# Side-chain edits in a minibinder against a DUF3800 protein

A helical protein surface that mixes small nonpolar side chains with charged and polar ones poses a problem of fit: a binder must cover exposed carbon without crowding it or stranding polar groups away from water. Here that surface belongs to a DUF3800 domain-containing protein from Nocardiaceae, and the partner is an 84-residue minibinder. All structures and outcomes below are computed, not measured, and real binding may differ.

Target sequence: MHAFADESRRGDYLVCAATIAPADLTEARKALKALRAPKAARIHMSHDSRRAHEIIRGVVALDVRAHLYVARLHGRPERHARDEALAAMVTDLDTMGVRQLWLESCDQDRQDRHVIRAALMASSGPGFPFRHALPTSEPMLWVPDVIAWAWGKRGHYRKAVADLVEVHTLP

Starting binder: SDDDDDARREFLYLLRLAAPTFVRQMRRRRSRSDGGKFGADSPAARAARRRLLEKMLPYARSLGLDLDEARRAFEDILREVEAE

Predicted structure:
Amino acid sequence: MHAFADESRRGDYLVCAATIAPADLTEARKALKALRAPKAARIHMSHDSRRAHEIIRGVVALDVRAHLYVARLHGRPERHARDEALAAMVTDLDTMGVRQLWLESCDQDRQDRHVIRAALMASSGPGFPFRHALPTSEPMLWVPDVIAWAWGKRGHYRKAVADLVEVHTLP
Amino acid sequence: SDDDDDARREFLYLLRLAAPTFVRQMRRRRSRSDGGKFGADSPAARAARRRLLEKMLPYARSLGLDLDEARRAFEDILREVEAE
């Protein structure tokens, strides 16, 4: 399995990991590019919400699984909640047999490397390589954005993704 | 002195972040097989802690930490987390 992760902030800190079989990646990337609006560099639900029904249906058809990690802020720095969510995600991905992780690149990339390395050292699994990537270069990074958005909206959008999402609320 | 404090803080932070993961996975091993094998004071549990420490010591060394202090901090934090 390969995993693709994105973060989001909606009161609590959220990290979403989408997993897919490597054999499905070529068709998934092709389908995602076809869902993208003309002239757009990516799908990003904060800008594409008028097309939410079409986009969510396309993502659900990709045969992916998703894991949503919810870290409460509790008045601490956002970075600490992010680090906890990343550590929990990486540990679970390791035990699920994930062989590669792509994480959306941001200004925390160096800290992310330290956190993920420490979590993998503590995990009992074989470990895996990970990379930071940009959504404009990797369409699979759009998938966790779409799923997290749909889950956060509740109602019909949440129902559309509910069967593929496992939610992990951290203490 | 400020560099030493920063390095110590970074090591302790990463250790406190990773320790709950390690303890949770050891507890899963206990419940899945014969729990006595991975009991808190068992030879297998001590060996698993030693292996984690050996993985983290290169980080401590690269930060310039006193390795005896790093070992003591590691043992204290793991014991604390295991007592939950």

Each mutant is built from, and compared with, the best design so far, called the template. All edits are in the binder.

## Helix 1 and helix 2 along the target's helices

The D6E edit lengthens an acidic side chain in helix 1 that has no lasting contact with the target. Predicted binding is essentially unchanged, and the template stays. E6 makes no lasting contact either, so the extra methylene probably just extends into solvent.

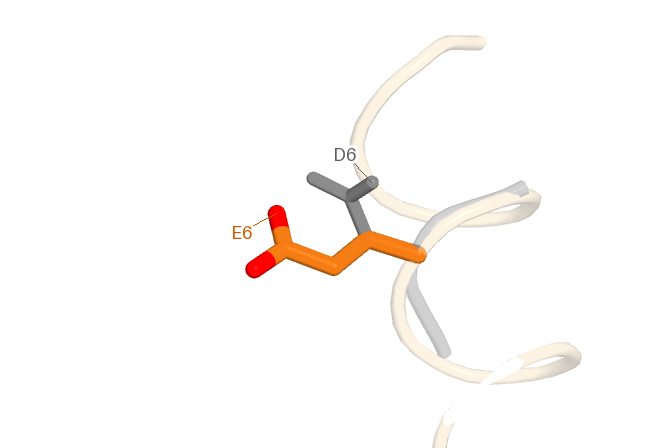
D6E has no target residue close enough to draw; close-ups show old side chains in gray, new ones in orange and target residues in blue. Only one of the repeated predictions is pictured each time, with dashes for its possible hydrogen bonds; some don't hold up in repeat predictions, and the text doesn't count them.

Y59F removes the hydroxyl from a helix 2 tyrosine that only grazes target H114 and R117. The mutant is predicted to be far better and becomes the template. F59 rests against target H114, R117 and M121, while binder F22 gains contact with target A122. Without a hydroxyl to keep solvated, the ring can probably settle closer to this surface.

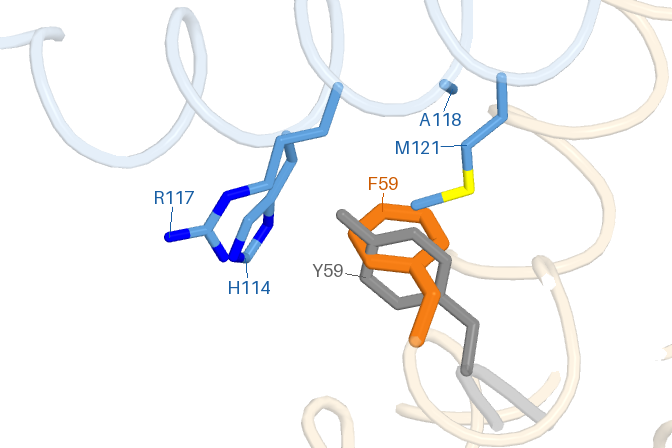
Y59F with target H114, R117, A118 and M121.

Y13F and L52V are made together. In helix 1, Y13 lies against target H80 and D83 and hydrogen-bonds to D83; in helix 2, L52 covers target M121 and A122. This form is expected to grip the target far less tightly and is discarded. It cannot be placed reliably on the target, so neither its contacts nor the share of each edit can be read.

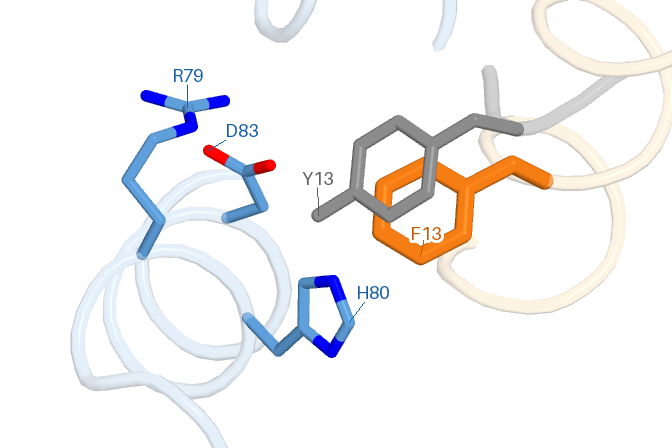
Y13F, one of the paired edits, with target R79, H80 and D83.

## The middle of helix 1 and the target loop

Q25H replaces a glutamine that touches target loop residues S123 and S124 and hydrogen-bonds to the side chain and backbone of S124. Modelled binding worsens, and the edit is not kept. H25 still touches S124 but lacks the hydrogen bonds, and binder F22 loses target A122. The rigid ring probably cannot reproduce the geometry of the flexible amide.

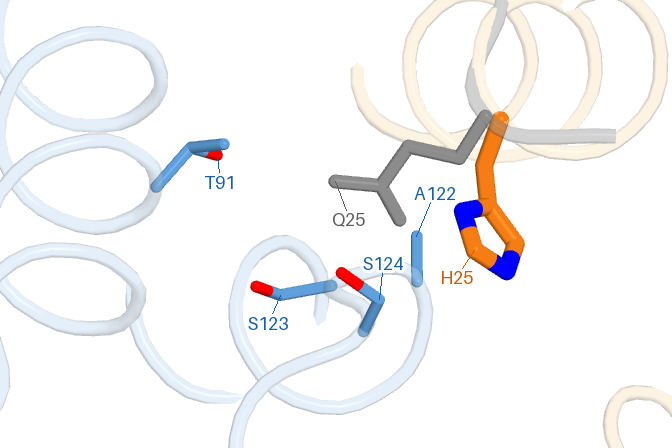
Q25H with target T91, A122, S123 and S124.

T21I is now paired with Q25H, replacing a threonine that touches target T91 as well as the glutamine bonded to target S124. The pair is predicted to help binding and enters the template. I21 contacts target A119 and A122, H25 touches S124, and binder E10 gains a salt bridge to target R110. Since Q25H alone is unfavorable, the gain likely comes from isoleucine, whose hydrocarbon side chain suits the alanine methyl groups.

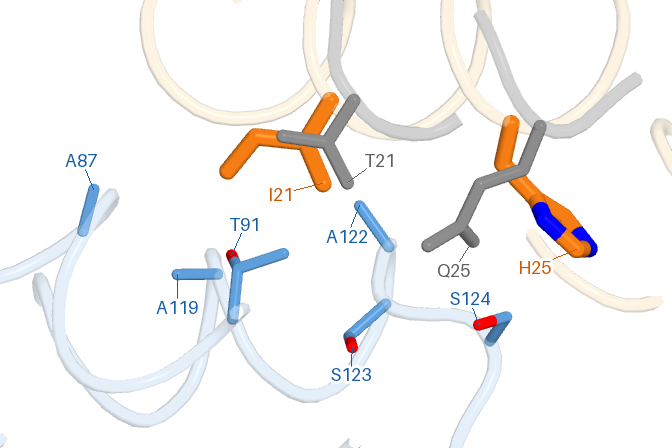
T21I and Q25H with target A87, T91, A119, A122, S123 and S124.

## Residues facing the target helix from H114 to A122

F22L exchanges the aromatic ring that lies against target A122 for a smaller, branched side chain. Computed binding weakens, so F22 stays. L22 hardly reaches A122. Binder L14 gains target A118, but K55 loses its hydrogen bond to the backbone of target M121, and F59 loses contact with that methionine. The ring may both cover A122 and help position helix 2.

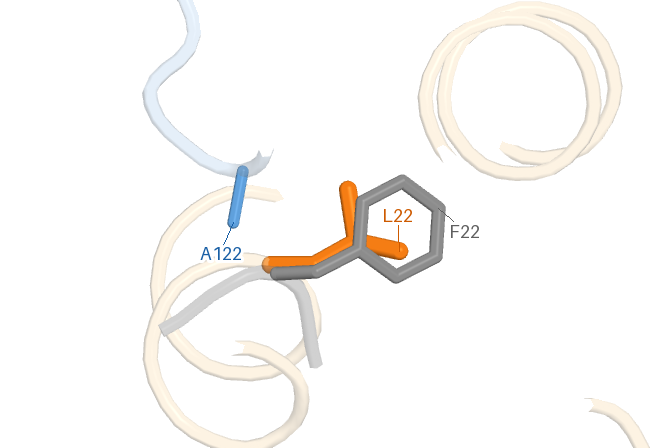
F22L with target A122.

K55I replaces a helix 2 lysine that lies along target M121 and hydrogen-bonds to its backbone. The prediction is far worse than for the template, which is retained. I55 touches M121 but has no side-chain donor, and binder M56 loses M121. Binder E10 trades target R110 and H114 for R79, while I21 and H25 gain target S123. Lysine probably suits this spot by combining a nonpolar stem with an amine that reaches backbone oxygen.

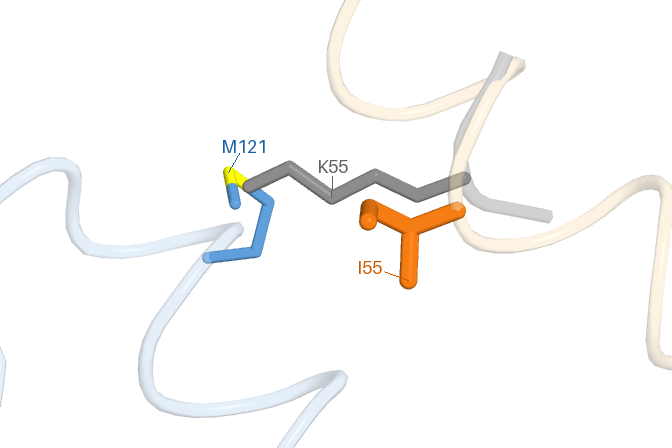
K55I with target M121, the old binder laid onto the new pose.

L14G deletes a side chain that contacts target H114 and V115. This form is expected to hold the target less tightly and is set aside. G14 makes no persistent contact, and the binder repositions: L17 gains target H114 and A118 and I21 gains A87, but E10 loses target R110 and H114 and Y13 loses H80. Lost nonpolar coverage and glycine's poor helix propensity may both contribute.

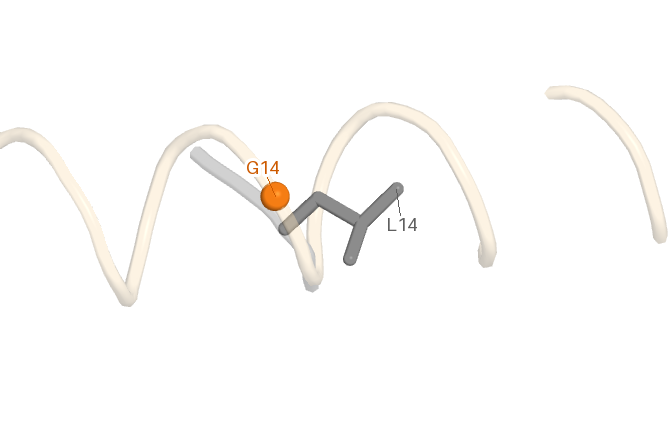
L14G, with the old binder laid onto the new pose and no target residue close enough to draw.

Y13F is next combined with R29L. Y13 touches target H80 and hydrogen-bonds to D83, whereas R29 has no lasting target contact. Predicted binding improves, and both edits join the template. The binder sits differently, with F13 against target H114 and L29 still out of contact. Binder L14 exchanges target H114 for A118, L17 gains both, and E10 loses target R110 and H114.

Releasing the D83 hydrogen bond may allow better nonpolar packing, but neither edit is tested alone. The earlier Y13F mutant differs in both partner edit and template, so it cannot settle the matter.

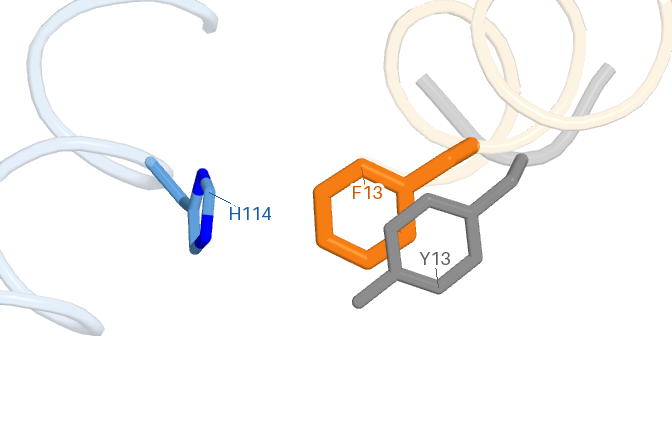
Y13F with target H114, the old binder laid onto the new pose.

## The alanine patch and its borders

A18G and R24Y together alter an alanine that rests on target A118 and an arginine that brushes target E84. The mutant is predicted to bind much more weakly and is dropped. No dependable arrangement of the complex emerges. Glycine removes a contacting methyl group and may loosen the helix, while tyrosine removes a positive charge near an acid; either could be responsible.

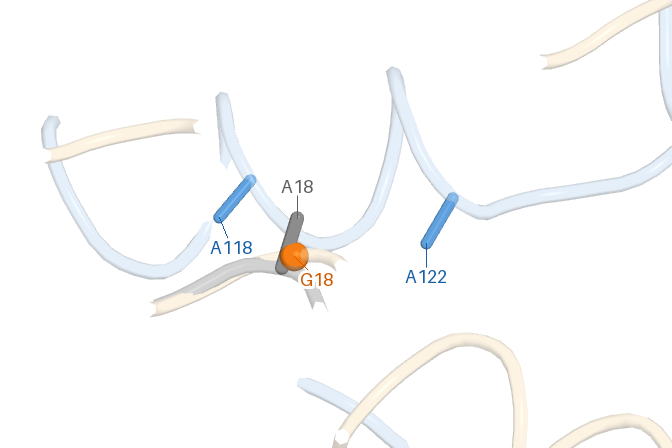
A18G, one of the paired edits, with target A118 and A122.

I21R puts a charge in place of the isoleucine that now contacts target A87, A118, A119 and A122. Its computed outcome is far worse, and I21 remains. The model finds no trustworthy placement for the binder. A cluster of alanine methyl groups offers little to compensate a buried guanidinium, and arginine's length probably adds crowding.

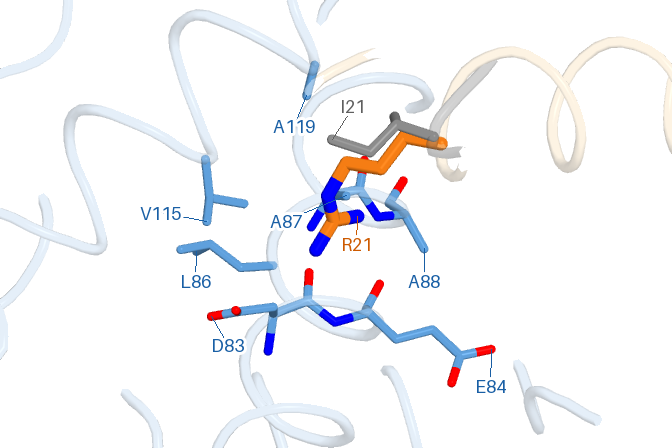
I21R with target D83, E84, L86, A87, A88, V115 and A119, the variant laid onto the earlier design's pose.

L52F enlarges a helix 2 residue that, in this template, touches only target M121. The new form is expected to grip more tightly and becomes the template. F52 spans target M121 and A122, and binder R51 gains a hydrogen bond to the backbone of target S124. The broad ring probably covers this nonpolar surface more fully than leucine does.

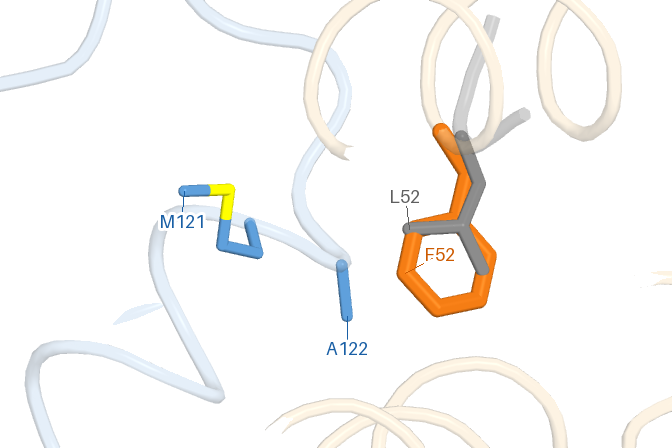
L52F with target M121 and A122.

## Positions facing the target's helices and strand edge

R32Y and F52I are introduced together. R32 forms a salt bridge with target D92 and a hydrogen bond with H168, while F52 covers target M121 and A122. Modelled binding worsens sharply, and neither edit is kept. Y32 merely skims H168, and I52 retains only A122. Binder K55 gains a salt bridge to target D94, and F59 moves from target R117 to M121. The lost D92 pairing and the reduced coverage at position 52 are both plausible causes, and this mutant cannot separate them.

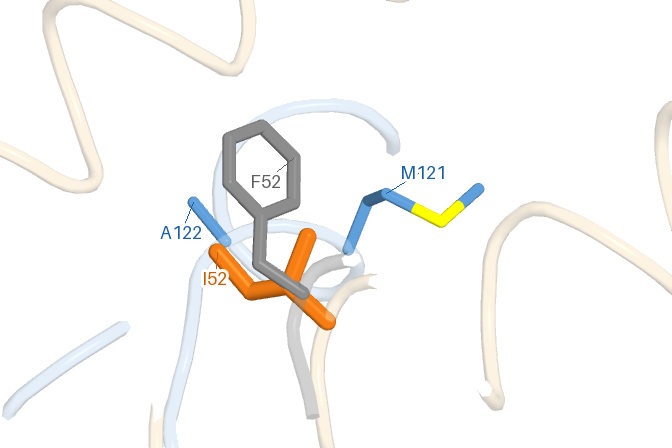
F52I, one of the paired edits, with target M121 and A122.

A18W places a bulky indole where a methyl group meets target A118. It is predicted to hurt binding severely, so alanine stays. The complex cannot be modelled with confidence. Facing alanines imply closely approaching helices, which probably leave no room for tryptophan.

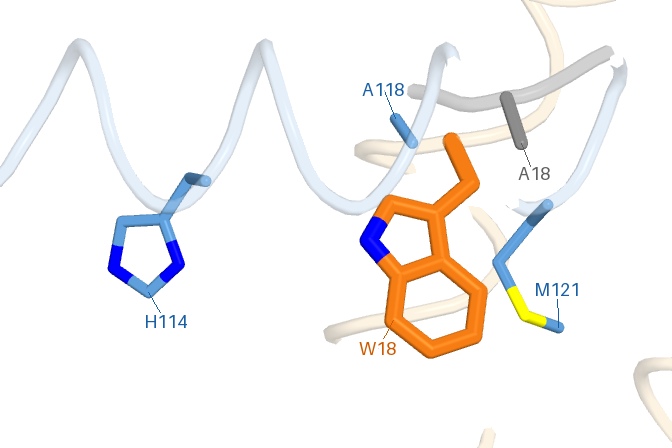
A18W with target H114, A118 and M121.

F13W accompanies R28T. F13 lies against target H114, and R28 forms a salt bridge with target D92 while touching L170. Predicted binding weakens, and the template stands. W13 keeps H114 and binder H25 gains a hydrogen bond to target S124, but T28 scarcely reaches D92. Loss of the salt bridge is a likely contributor, although a cost from the larger ring is not excluded.

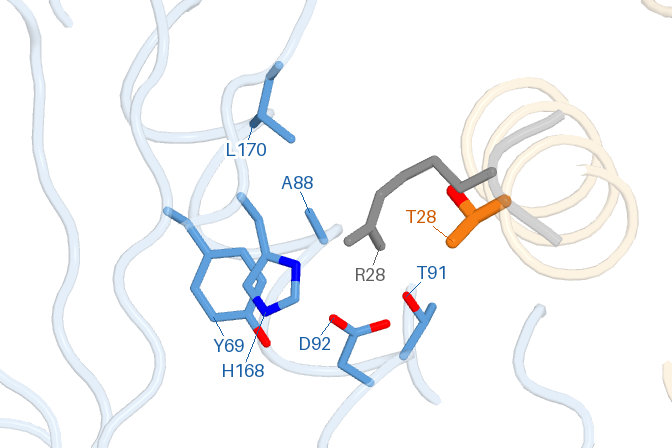
R28T, one of the paired edits, with target Y69, A88, T91, D92, H168 and L170.

## The assembled interface

The best design carries Y13F, T21I, Q25H, R29L, L52F and Y59F. It is predicted to bind far better than the starting binder, and its interface is modelled with confidence.

Final binder: SDDDDDARREFLFLLRLAAPIFVRHMRRLRSRSDGGKFGADSPAARAARRRFLEKMLPFARSLGLDLDEARRAFEDILREVEAE

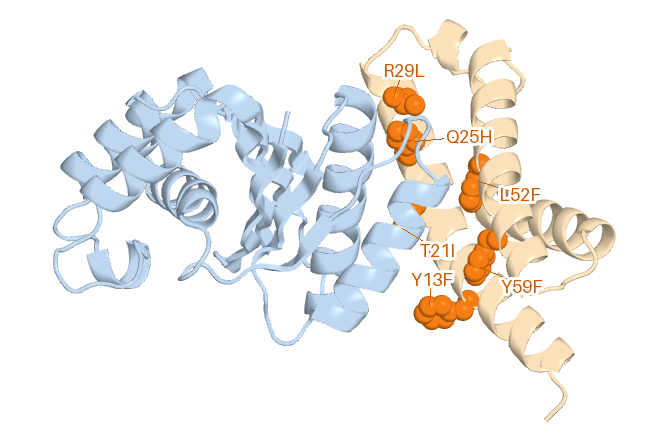
The final complex, with the target in pale blue, the binder in pale orange and side chains that differ from the start as orange spheres.

The predictions favor a fitted nonpolar face against the target helix running from H114 to A122. On binder helix 1, this means isoleucine at position 21 against the alanine patch, a small residue such as alanine at 18, and phenylalanine at 22, with L14, L17 and F13 extending the contact. On helix 2, they favor phenylalanine at 52 over target M121 and A122, and at 59 beside target R117.

Around this face, the modelled interface uses long, basic side chains. Binder K55 and R51 hydrogen-bond to the target backbone in and just before the loop, while R28 and R32 pair with target D92. The evidence is firmest for K55, since these D92 partners are changed only alongside other edits.

The predictions disfavor arginine at binder position 21, bulk at 18, glycine at 14, leucine at 22, a hydroxyl on the ring at 59 and isoleucine at 55. H25 is carried along with I21 and is not a demonstrated gain: where the two are compared directly, glutamine is favored.